The binder covers a helical, largely polar surface of an ESAT-6-like protein from Actinomycetota, where asparagine, serine and glutamine side chains lie among arginines, a glutamate and an exposed methionine. All structures and binding effects described here were computed, and none has been tested by experiment.

Target sequence: MSMYGANPEQLARLGTTLKQQMETINSLMGTVTSVLGGTTWVGPARDQFEGDWNSTFRSALNRLSQAFEAAGQDCVLRSQDLQRVMGAR

Starting antibody Fv: VH: QVQLLESGGGLVQPGRSLRLSCAASGFTIDDYDMHWVRQPPGKGLEWVSGSFPDPGAKVYADSVKGRFTISRDSAKNSLHLQMNSLRVEDTALYYCAKESDGDDDDDYYNDAFDIWGQGTMVTVSS VL: AIRMTQSPSSLSASVGDRVTITCRASQSINGFLNWYQQKPGKAPNLLIYAESKLASGVPSRFSGSGSGTDFTLTISSLQPEDFATYYCQQGKKLTRTFGGGTKVEIK

Folding the sequences together gives this model.
């Protein structure tokens, strides 16, 4: 019977999953940047999108990526601590 | 007038502890990501630690992890660095730095360190 | 941690020269790159954020460019006040890192 509020293996798996989603977000940012750079588009609407992308959208995505990295690492560290205390993992 | 002022540096022997303080004026420290950056004499800048109120993270360079602790004092509007088990390699000028709020008048997000203190010198030698 | 490699580590140049400093990240940083100038005995000053945006009060002779891992700081016509050490810094991860610095000296 576990004396703690989490299954260590499931918590580690959550941690690695969160880090994987971080990488998906990073890839998304790279993809949009590449497609925008490769698109022939001139005018005020393009300038507005580029501004929104660089000031708001990309930064919000990066903040989410950073949050997943932090939460993922916290999950991994808590799993390691639980395994050490339980002596079986 | 926005300002950061570091204090608490000094000469200490290896293995001892020091606590650095950084007093902020002209802004509320709790509203911003805050950092410690060090520079050994004659060498480059090395990021040491960051405090991020949202999402509530404290992060450290590998070289100081487990020995240094970053903290805030909201009542004094200050940032602190507790440095334990000091080593000769920790000898450096320690800067406090404020990250921009990201909302610049420009169209671009700004995560750079826009305000720096003058630094406080830590010398670790036997 | 993301490693930032600057080159050259130092260079000598004359007033009026075009100076180029490079910075390479060990992984893509999605344009979250900042440049700082530091003069002896002084704290660093922000020059460029978001890869290419000039900080307030920075002269237009400074420019930044780059791609996912490779970044360049250019000074189009070096002035006497530009003799300093320049650092790149990534803001992609919470664990920030600086490049090793590039000292620009008068020839």
């Amino acid at each position: 019977m576990s004396m703690y509020g989490a299954n260590p293996e499931q918590l580690a798996r959550l941690g690695t999953t969160l880090k994987q989603q971080m990488e998906t977000i990073n890839s998304l940012m790279g993809t949009v940047t590449s497609v925008l750079g490769g698109t022939t588009w001139v005018g005020p609407a393009r300038d507005q999108f580029e501004g929104d992308w660089n000031s708001t959208f990309r930064s919000a995505l990066n903040r989410l990526s950073q949050a997943f990295e932090a939460a993922g690492q916290d999950c991994v560290l808590r799993s390691q601590d639980l395994q050490r205390v339980m002596g079986a993992r | 007038q926005v300002q950061l002022l570091e204090s608490g540096g000094g000469l200490v022997q290896p293995g001892r502890s020091l606590r650095l303080s950084c007093a902020a004026s002209g802004f509320t420290i709790d509203d911003y990501d805050m950092h410690w950056v060090r520079q050994p004499p004659g060498k480059g800048l090395e990021w040491v630690s960051g405090s991020f109120p949202d999402p509530g993270a404290k992060v450290y360079a590998d070289s100081v992890k487990g020995r240094f602790t970053i903290s805030r004092d909201s009542a004094k509007n200050s940032l602190h660095l507790q440095m334990n088990s000091l080593r000769v390699e920790d000898t450096a000028l320690y800067y406090c730095a404020k990250e921009s709020d990201g909302d610049d008048d420009d169209d671009y997000y700004n995560d750079a360190f826009d305000i720096w203190g003058q630094g406080t010198m830590v010398t670790v030698s036997s | 941690a993301i490693r930032m490699t600057q080159s050259p580590s130092s260079l000598s140049a004359s007033v009026g020269d075009r100076v180029t400093i490079t910075c390479r990240a060990s992984q893509s940083i999605n344009g979250f790159l900042n440049w700082y100038q530091q003069k002896p005995g002084k704290a660093p000053n922000l020059l460029i954020y978001a890869e290419s945006k000039l900080a307030s009060g920075v002269p237009s002779r400074f420019s930044g460019s780059g791609s996912g891992t490779d970044f360049t700081l250019t000074i189009s016509s070096l002035q006497p006040e530009d003799f300093a050490t320049y650092y790149c810094q990534q803001g992609k991860k919470l664990t920030r890192t600086f490049g090793g610095g590039t000292k620009v000296e008068i020839k």

Binder residues are labelled HC (heavy chain) or LC (light chain), and unlabelled residues belong to the target. Numbering runs sequentially along each chain. At the start, HC D33 paired with R63, the third HC loop ran along N54, S55 and S59, and the LC reached from N26 and M29 across to Q66 and E69.

## Trial 1: Four loops

The substitutions were HC D54R+Y108T and LC F32M+L94Y. HC D54 had grazed R63, HC Y108 had hydrogen-bonded to N54, LC F32 had rested on R58 and N62, and LC L94 on Q66. The set was predicted to weaken binding severely and was dropped. The complex could not be modelled reliably, so no contacts explain the loss, though an arginine near R63 may have been repelled.

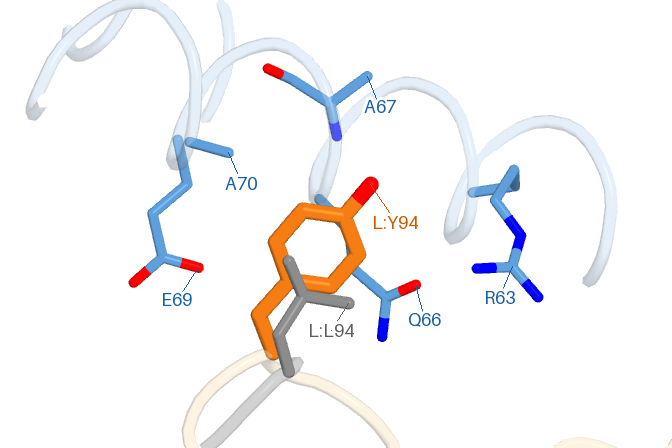
LC L94Y is shown near R63, Q66 and E69, with the old side chain gray, the new one orange and target residues blue. Only one of the repeated predictions is pictured each time, with dashes for its possible hydrogen bonds; some don't hold up in repeat predictions, and the text doesn't count them.

## Trial 2: The second HC loop

HC F52Y+P55I replaced two residues with no lasting hold on the target. The pair came out ahead in the prediction and was kept. HC I55 packed against R63 and A67, HC Y52 brushed R63, and HC D54 gained a salt bridge to it. Isoleucine plausibly suited the nonpolar patch formed by the alanine and the arginine's stem.

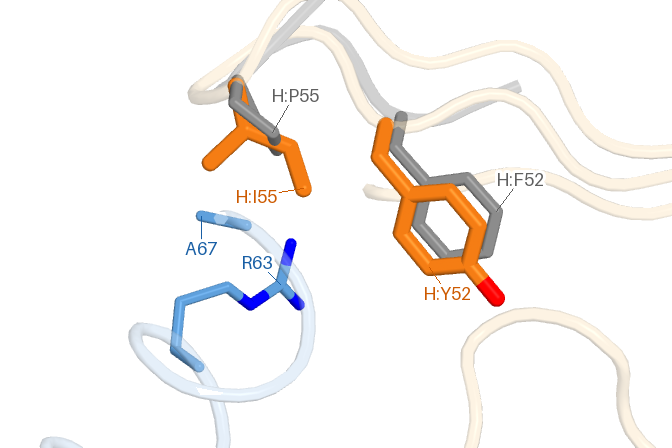
HC P55I+F52Y is shown beside R63 and A67.

## Trial 3: HC 52 and 107

Before HC Y52N+D107Y, these residues had only skimmed R63 and S55, respectively. The predicted effect was negative, and neither substitution was retained. HC N52 still skimmed R63, while HC Y107 found no stable partner. The cost may have been indirect, since HC D54 lost its salt bridge and LC N30 came off M29.

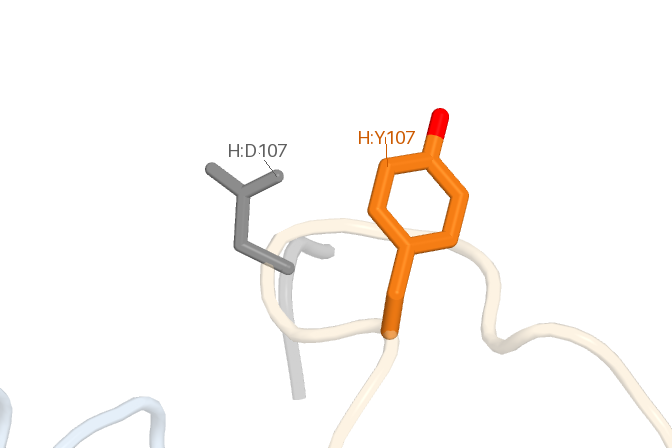
HC D107Y is shown with the old binder overlaid on the new pose and no target residue near enough to draw.

## Trial 4: HC 110 and 111

HC N110Q+D111Y altered neighbours in the third HC loop, neither in steady contact with the target. It was predicted to strengthen binding and became the best design so far. HC Y111 lay against S59, N62 and Q66 and hydrogen-bonded to the backbone of S59 and R63, while HC Q110 just reached S59. A ring that both covers the helix and bonds to it probably outweighed some packing lost elsewhere.

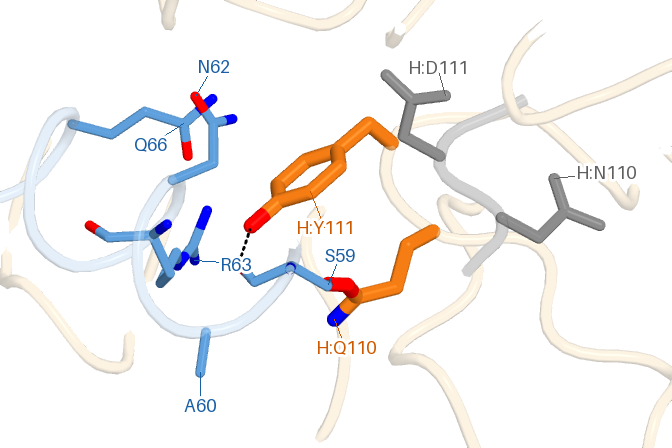
HC D111Y+N110Q is shown with S59, N62, R63 and Q66.

## Trial 5: Two HC tyrosines

HC Y52W+Y108D removed one tyrosine packed against R63 and another against S55 and S59. The variant came out behind in the prediction and was set aside. HC W52 scarcely met R63, and HC D108 kept only S55, suggesting that thinner packing was responsible.

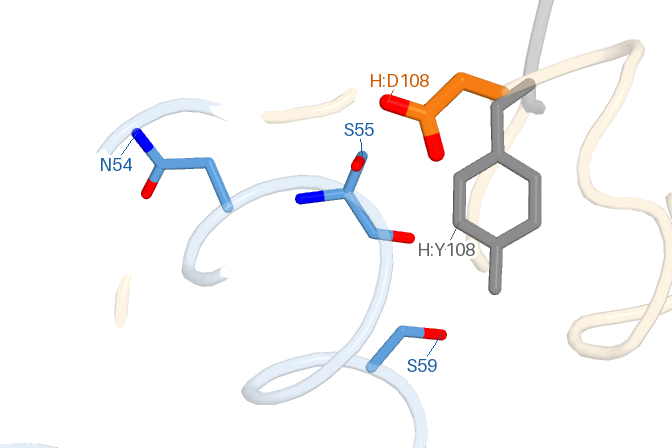
HC Y108D is shown near N54, S55 and S59.

## Trial 6: HC 52 and LC 91

Next came HC Y52R with LC G91A. The tyrosine had leaned on R63, and the glycine backbone had bonded to Q66. Predicted binding weakened, so both were discarded. HC R52 bonded to the backbone of R63 but brought two positive charges together. LC A91 added a backbone bond to N62, while the LC K92 side chain lost its bonds to N26 and N62. Either the repulsion or those losses could account for the result.

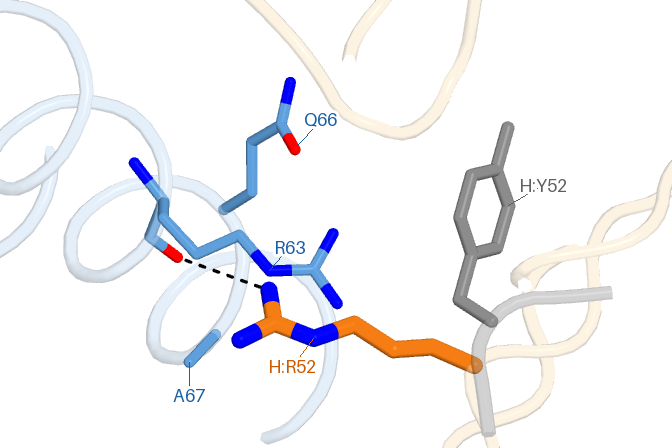
HC Y52R is shown with R63, Q66 and A67.

## Trial 7: Two sites on each chain

This trial combined HC Y32A+K58E with LC N30L+K92H. Neither HC residue had engaged the target. LC N30 had touched M29 and bonded through its backbone to R58, while LC K92 had bonded to N26, N62 and Q66. The predicted effect was positive, and all four were carried forward.

LC L30 packed against both N26 and M29, LC H92 held N62 and Q66, and HC Q110 gained a bond to the N54 backbone. The two new HC residues stayed out of contact. Leucine beside methionine is a plausible hydrophobic gain, although its share cannot be separated from the rest.

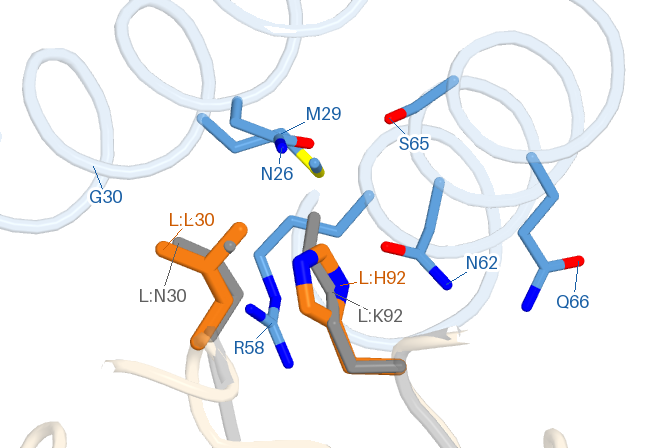
LC K92H+N30L is shown among N26, M29, R58, N62 and Q66.

## Trial 8: LC 30 and 92

LC L30N+H92L replaced the leucine lying on N26 and M29 and the histidine bonded to N62 and Q66. It fell behind the best design so far in the prediction and was dropped. LC N30 bonded to the backbone of N26 and G30. LC L92 packed against N26 and kept its backbone bonds, but offered no side-chain bond to N62. That loss, along with the broken salt bridge from LC K93 to E69, may have outweighed the gains.

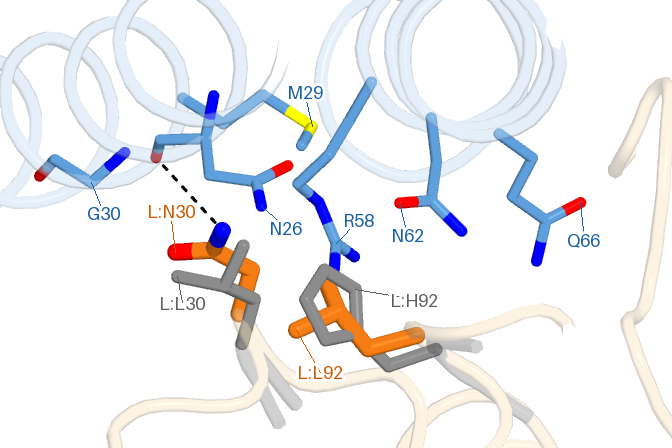
LC L30N+H92L is shown with N26, M29, G30, N62 and Q66.

## Trial 9: Around R63 and M29

HC D33E+Y52F+E99L came with LC L30S. HC D33 had formed a salt bridge with R63, HC Y52 and HC E99 had grazed it, and LC L30 had covered N26 and M29. The combination was predicted to weaken binding and was not kept. HC E33 preserved the bridge, but HC L99 made no steady contact and LC S30 retained only the backbone bond to R58. Serine was probably too small to cover the methionine.

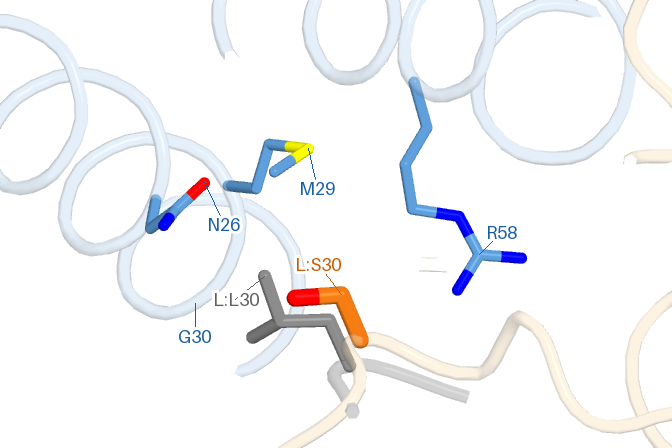
LC L30S is shown beside N26, M29, G30 and R58.

## Trial 10: LC 32 and 92

LC F32Y+H92V changed a ring nestled against M29, R58, S59 and N62, together with the histidine holding N62 and Q66. The predicted effect was strongly negative, and the pair was rejected. LC Y32 bonded to the R58 backbone but packed only against N62, while LC V92 kept just its backbone bond to Q66. The added hydroxyl may have displaced the ring, and the branched valine may have disturbed its loop.

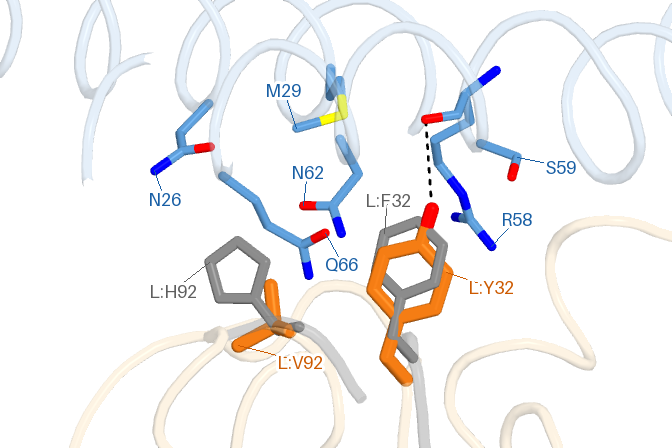
LC F32Y+H92V is shown with M29, R58, S59, N62 and Q66.

## Trial 11: HC 110 and LC 92

HC Q110D was paired with LC H92Q. HC Q110 had bonded to the N54 backbone and rested on S59, and LC H92 had bonded to N62 and Q66. The prediction put this variant behind, and it went no further. LC Q92 kept the histidine's bonds and added one to N26, whereas HC D110 made only glancing contacts. Aspartate is shorter than glutamine and cannot donate a hydrogen bond to a backbone carbonyl, making it the likelier cause.

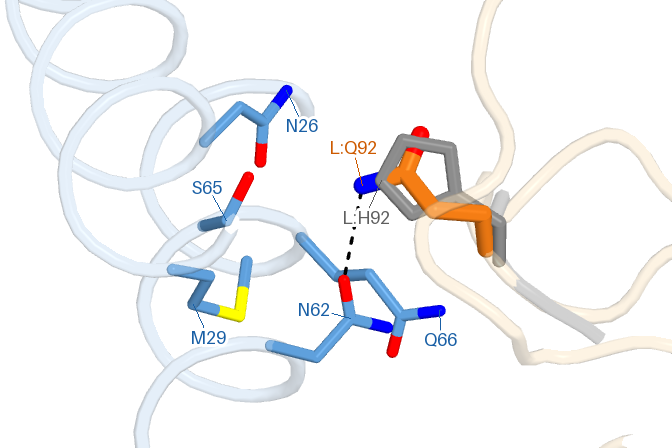
LC H92Q is shown near N26, N62 and Q66.

## Trial 12: HC 111 and LC 92

LC H92Q, at the contact with N62 and Q66, returned alongside HC Y111L. The tyrosine had packed against S59 and N62 and bonded to the helix backbone. This pair was predicted to weaken binding greatly and was discarded. LC Q92 bonded as in trial 11, but HC L111 hardly reached N62 and R63, which points to the missing ring and hydroxyl.

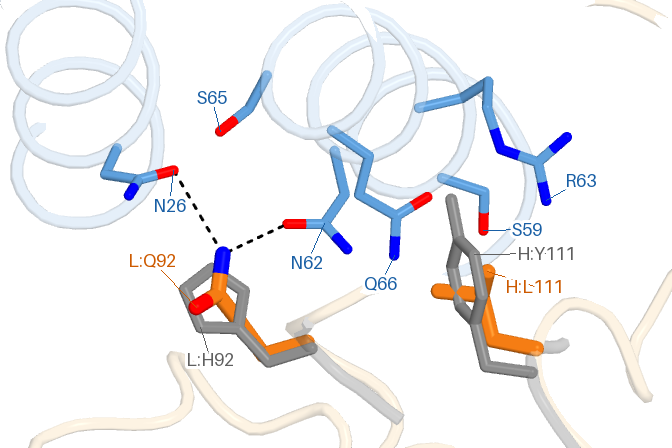
LC H92Q and HC Y111L are shown with N26, S59, N62, R63 and Q66.

## Trial 13: HC 55 and 111

HC I55L+Y111N exchanged the isoleucine on R63 and A67 and the tyrosine spanning S59, N62 and R63. With a negative predicted effect, it was not adopted. HC L55 kept that packing and extended it to Q66, while HC N111 merely brushed N62 and Q66. Losing the tyrosine again seems the likelier cost.

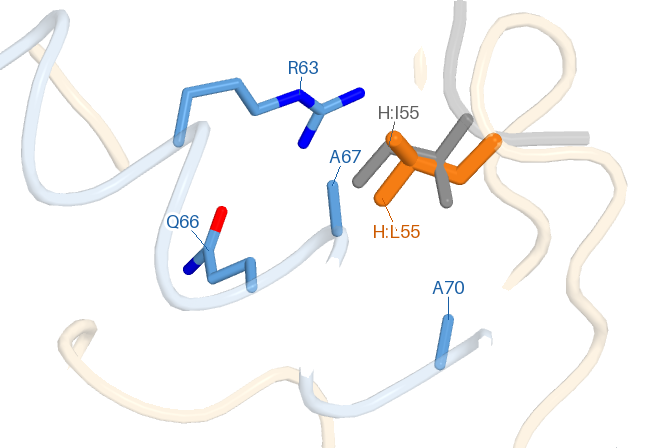
HC I55L is shown beside R63, Q66, A67 and A70.

## Trial 14: HC 99 and 108

HC E99I+Y108N replaced a glutamate at the fringe of R63 and a tyrosine bonded to S59. Predicted binding was essentially unchanged, and the best design so far stood. HC I99 had no stable contact, HC N108 bonded to the N54 backbone, and HC D106 and HC D107 engaged S55. These gains may have offset the losses, which included the salt bridge to E69.

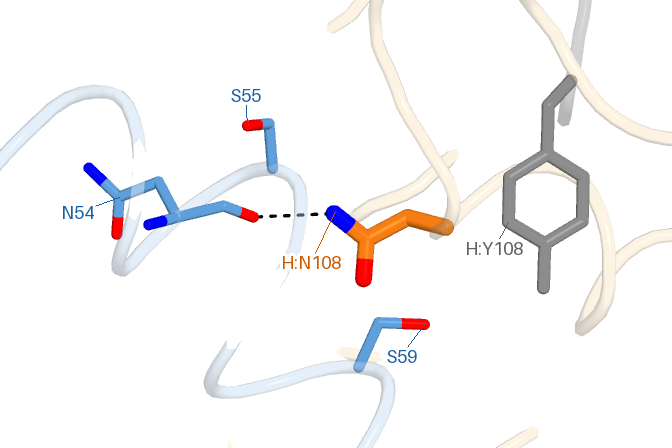
HC Y108N is shown near N54, S55 and S59, with the old binder overlaid on the new pose.

## Trial 15: HC 111 and LC 94

HC Y111R with LC L94A replaced the tyrosine bonded to the S59 and R63 backbone and the leucine resting on Q66. The variant came out far behind in the prediction and was dropped. The binder shifted on the target, with LC A94 touching Q66 and E69 and HC R111 finding no steady partner. An arginine was probably ill suited to a site so near R63.

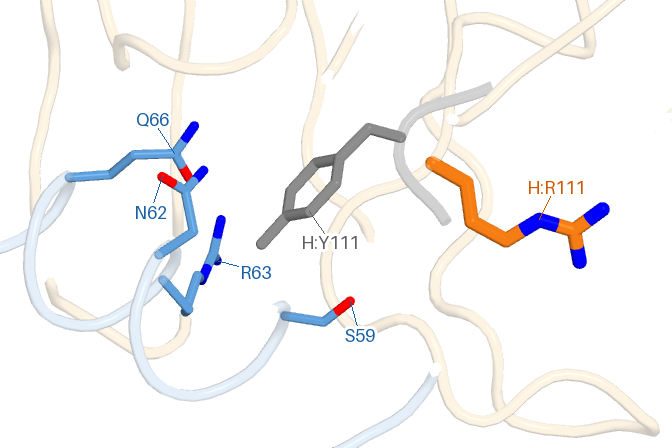
HC Y111R is shown with S59, N62, R63 and Q66.

## Trial 16: HC 57 and LC 30

HC A57T and LC L30Y changed an alanine just within reach of A70 and the leucine on N26 and M29. The predicted effect was about neutral, and neither was taken up. HC T57 remained peripheral, while LC Y30 covered N26, M29 and G30. This site apparently has room for a larger side chain.

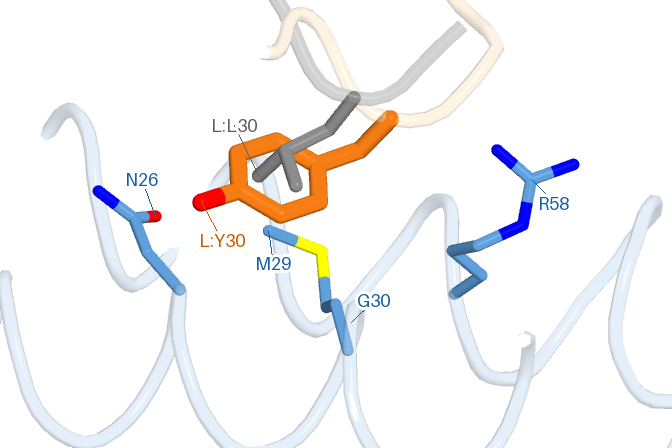
LC L30Y is shown beside N26, M29, G30 and R58.

## Trial 17: LC 31 and 96

LC G31L+R96E replaced a glycine that grazed R58 and an arginine lying close to the like-charged R63. It was predicted to weaken binding sharply and was rejected. No reliable model of the complex emerged, so contacts cannot explain why. Reversing the charge might have eased repulsion, but the loops may have needed the glycine or the arginine to hold their shape.

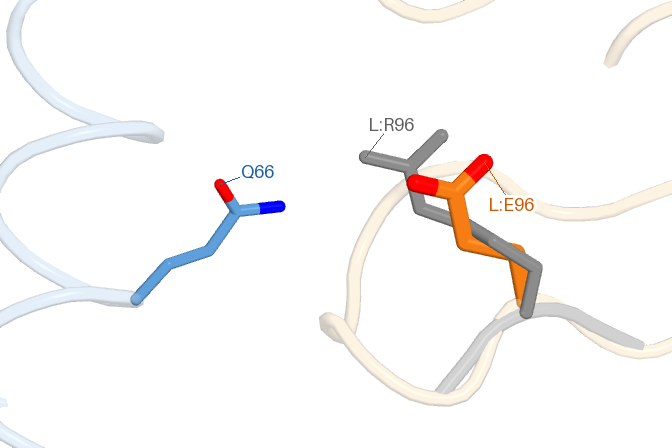
LC R96E is shown near Q66, with the variant overlaid on the earlier design's pose.

## What the target favors

The best design overall was that of trial 7, carrying HC Y32A+F52Y+P55I+K58E+N110Q+D111Y and LC N30L+K92H. It was predicted to bind far more strongly than the starting Fv, and its interface was modelled with confidence.

Final sequence: VH: QVQLLESGGGLVQPGRSLRLSCAASGFTIDDADMHWVRQPPGKGLEWVSGSYPDIGAEVYADSVKGRFTISRDSAKNSLHLQMNSLRVEDTALYYCAKESDGDDDDDYYQYAFDIWGQGTMVTVSS VL: AIRMTQSPSSLSASVGDRVTITCRASQSILGFLNWYQQKPGKAPNLLIYAESKLASGVPSRFSGSGSGTDFTLTISSLQPEDFATYYCQQGHKLTRTFGGGTKVEIK

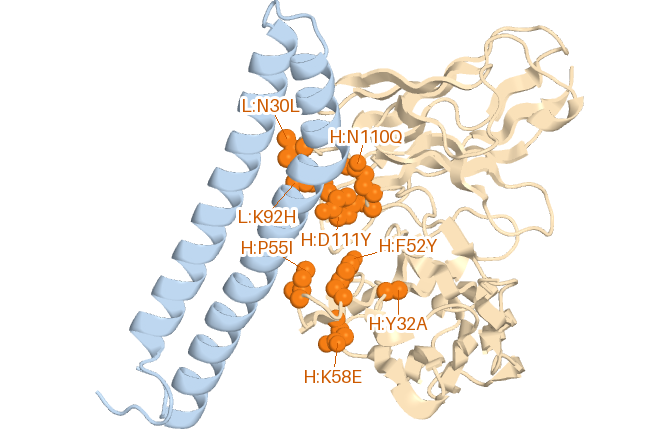
The final complex is shown with the target pale blue, the binder pale orange and side chains that differ from the start as orange spheres.

Because substitutions always came in groups, preferences at single positions are inferences. At the centre, the predictions favor tyrosine at HC 111, packed along the helix and bonded to its backbone, and phenylalanine at LC 32 against M29, R58, S59 and N62. Around R63 they favor acidic residues at HC 33 and HC 54, with an aliphatic side chain at HC 55 reaching A67. They also favor glutamine at HC 110 for the N54 backbone, leucine or tyrosine at LC 30 over M29, and a hydrogen-bonding residue such as histidine at LC 92 for N62.

The predictions argue against replacing HC Y111 or LC F32, shortening HC Q110 to an acid, or bringing more positive charge toward R63. LC G31 and LC R96 also look best left alone, despite the apparent charge conflict between LC R96 and R63.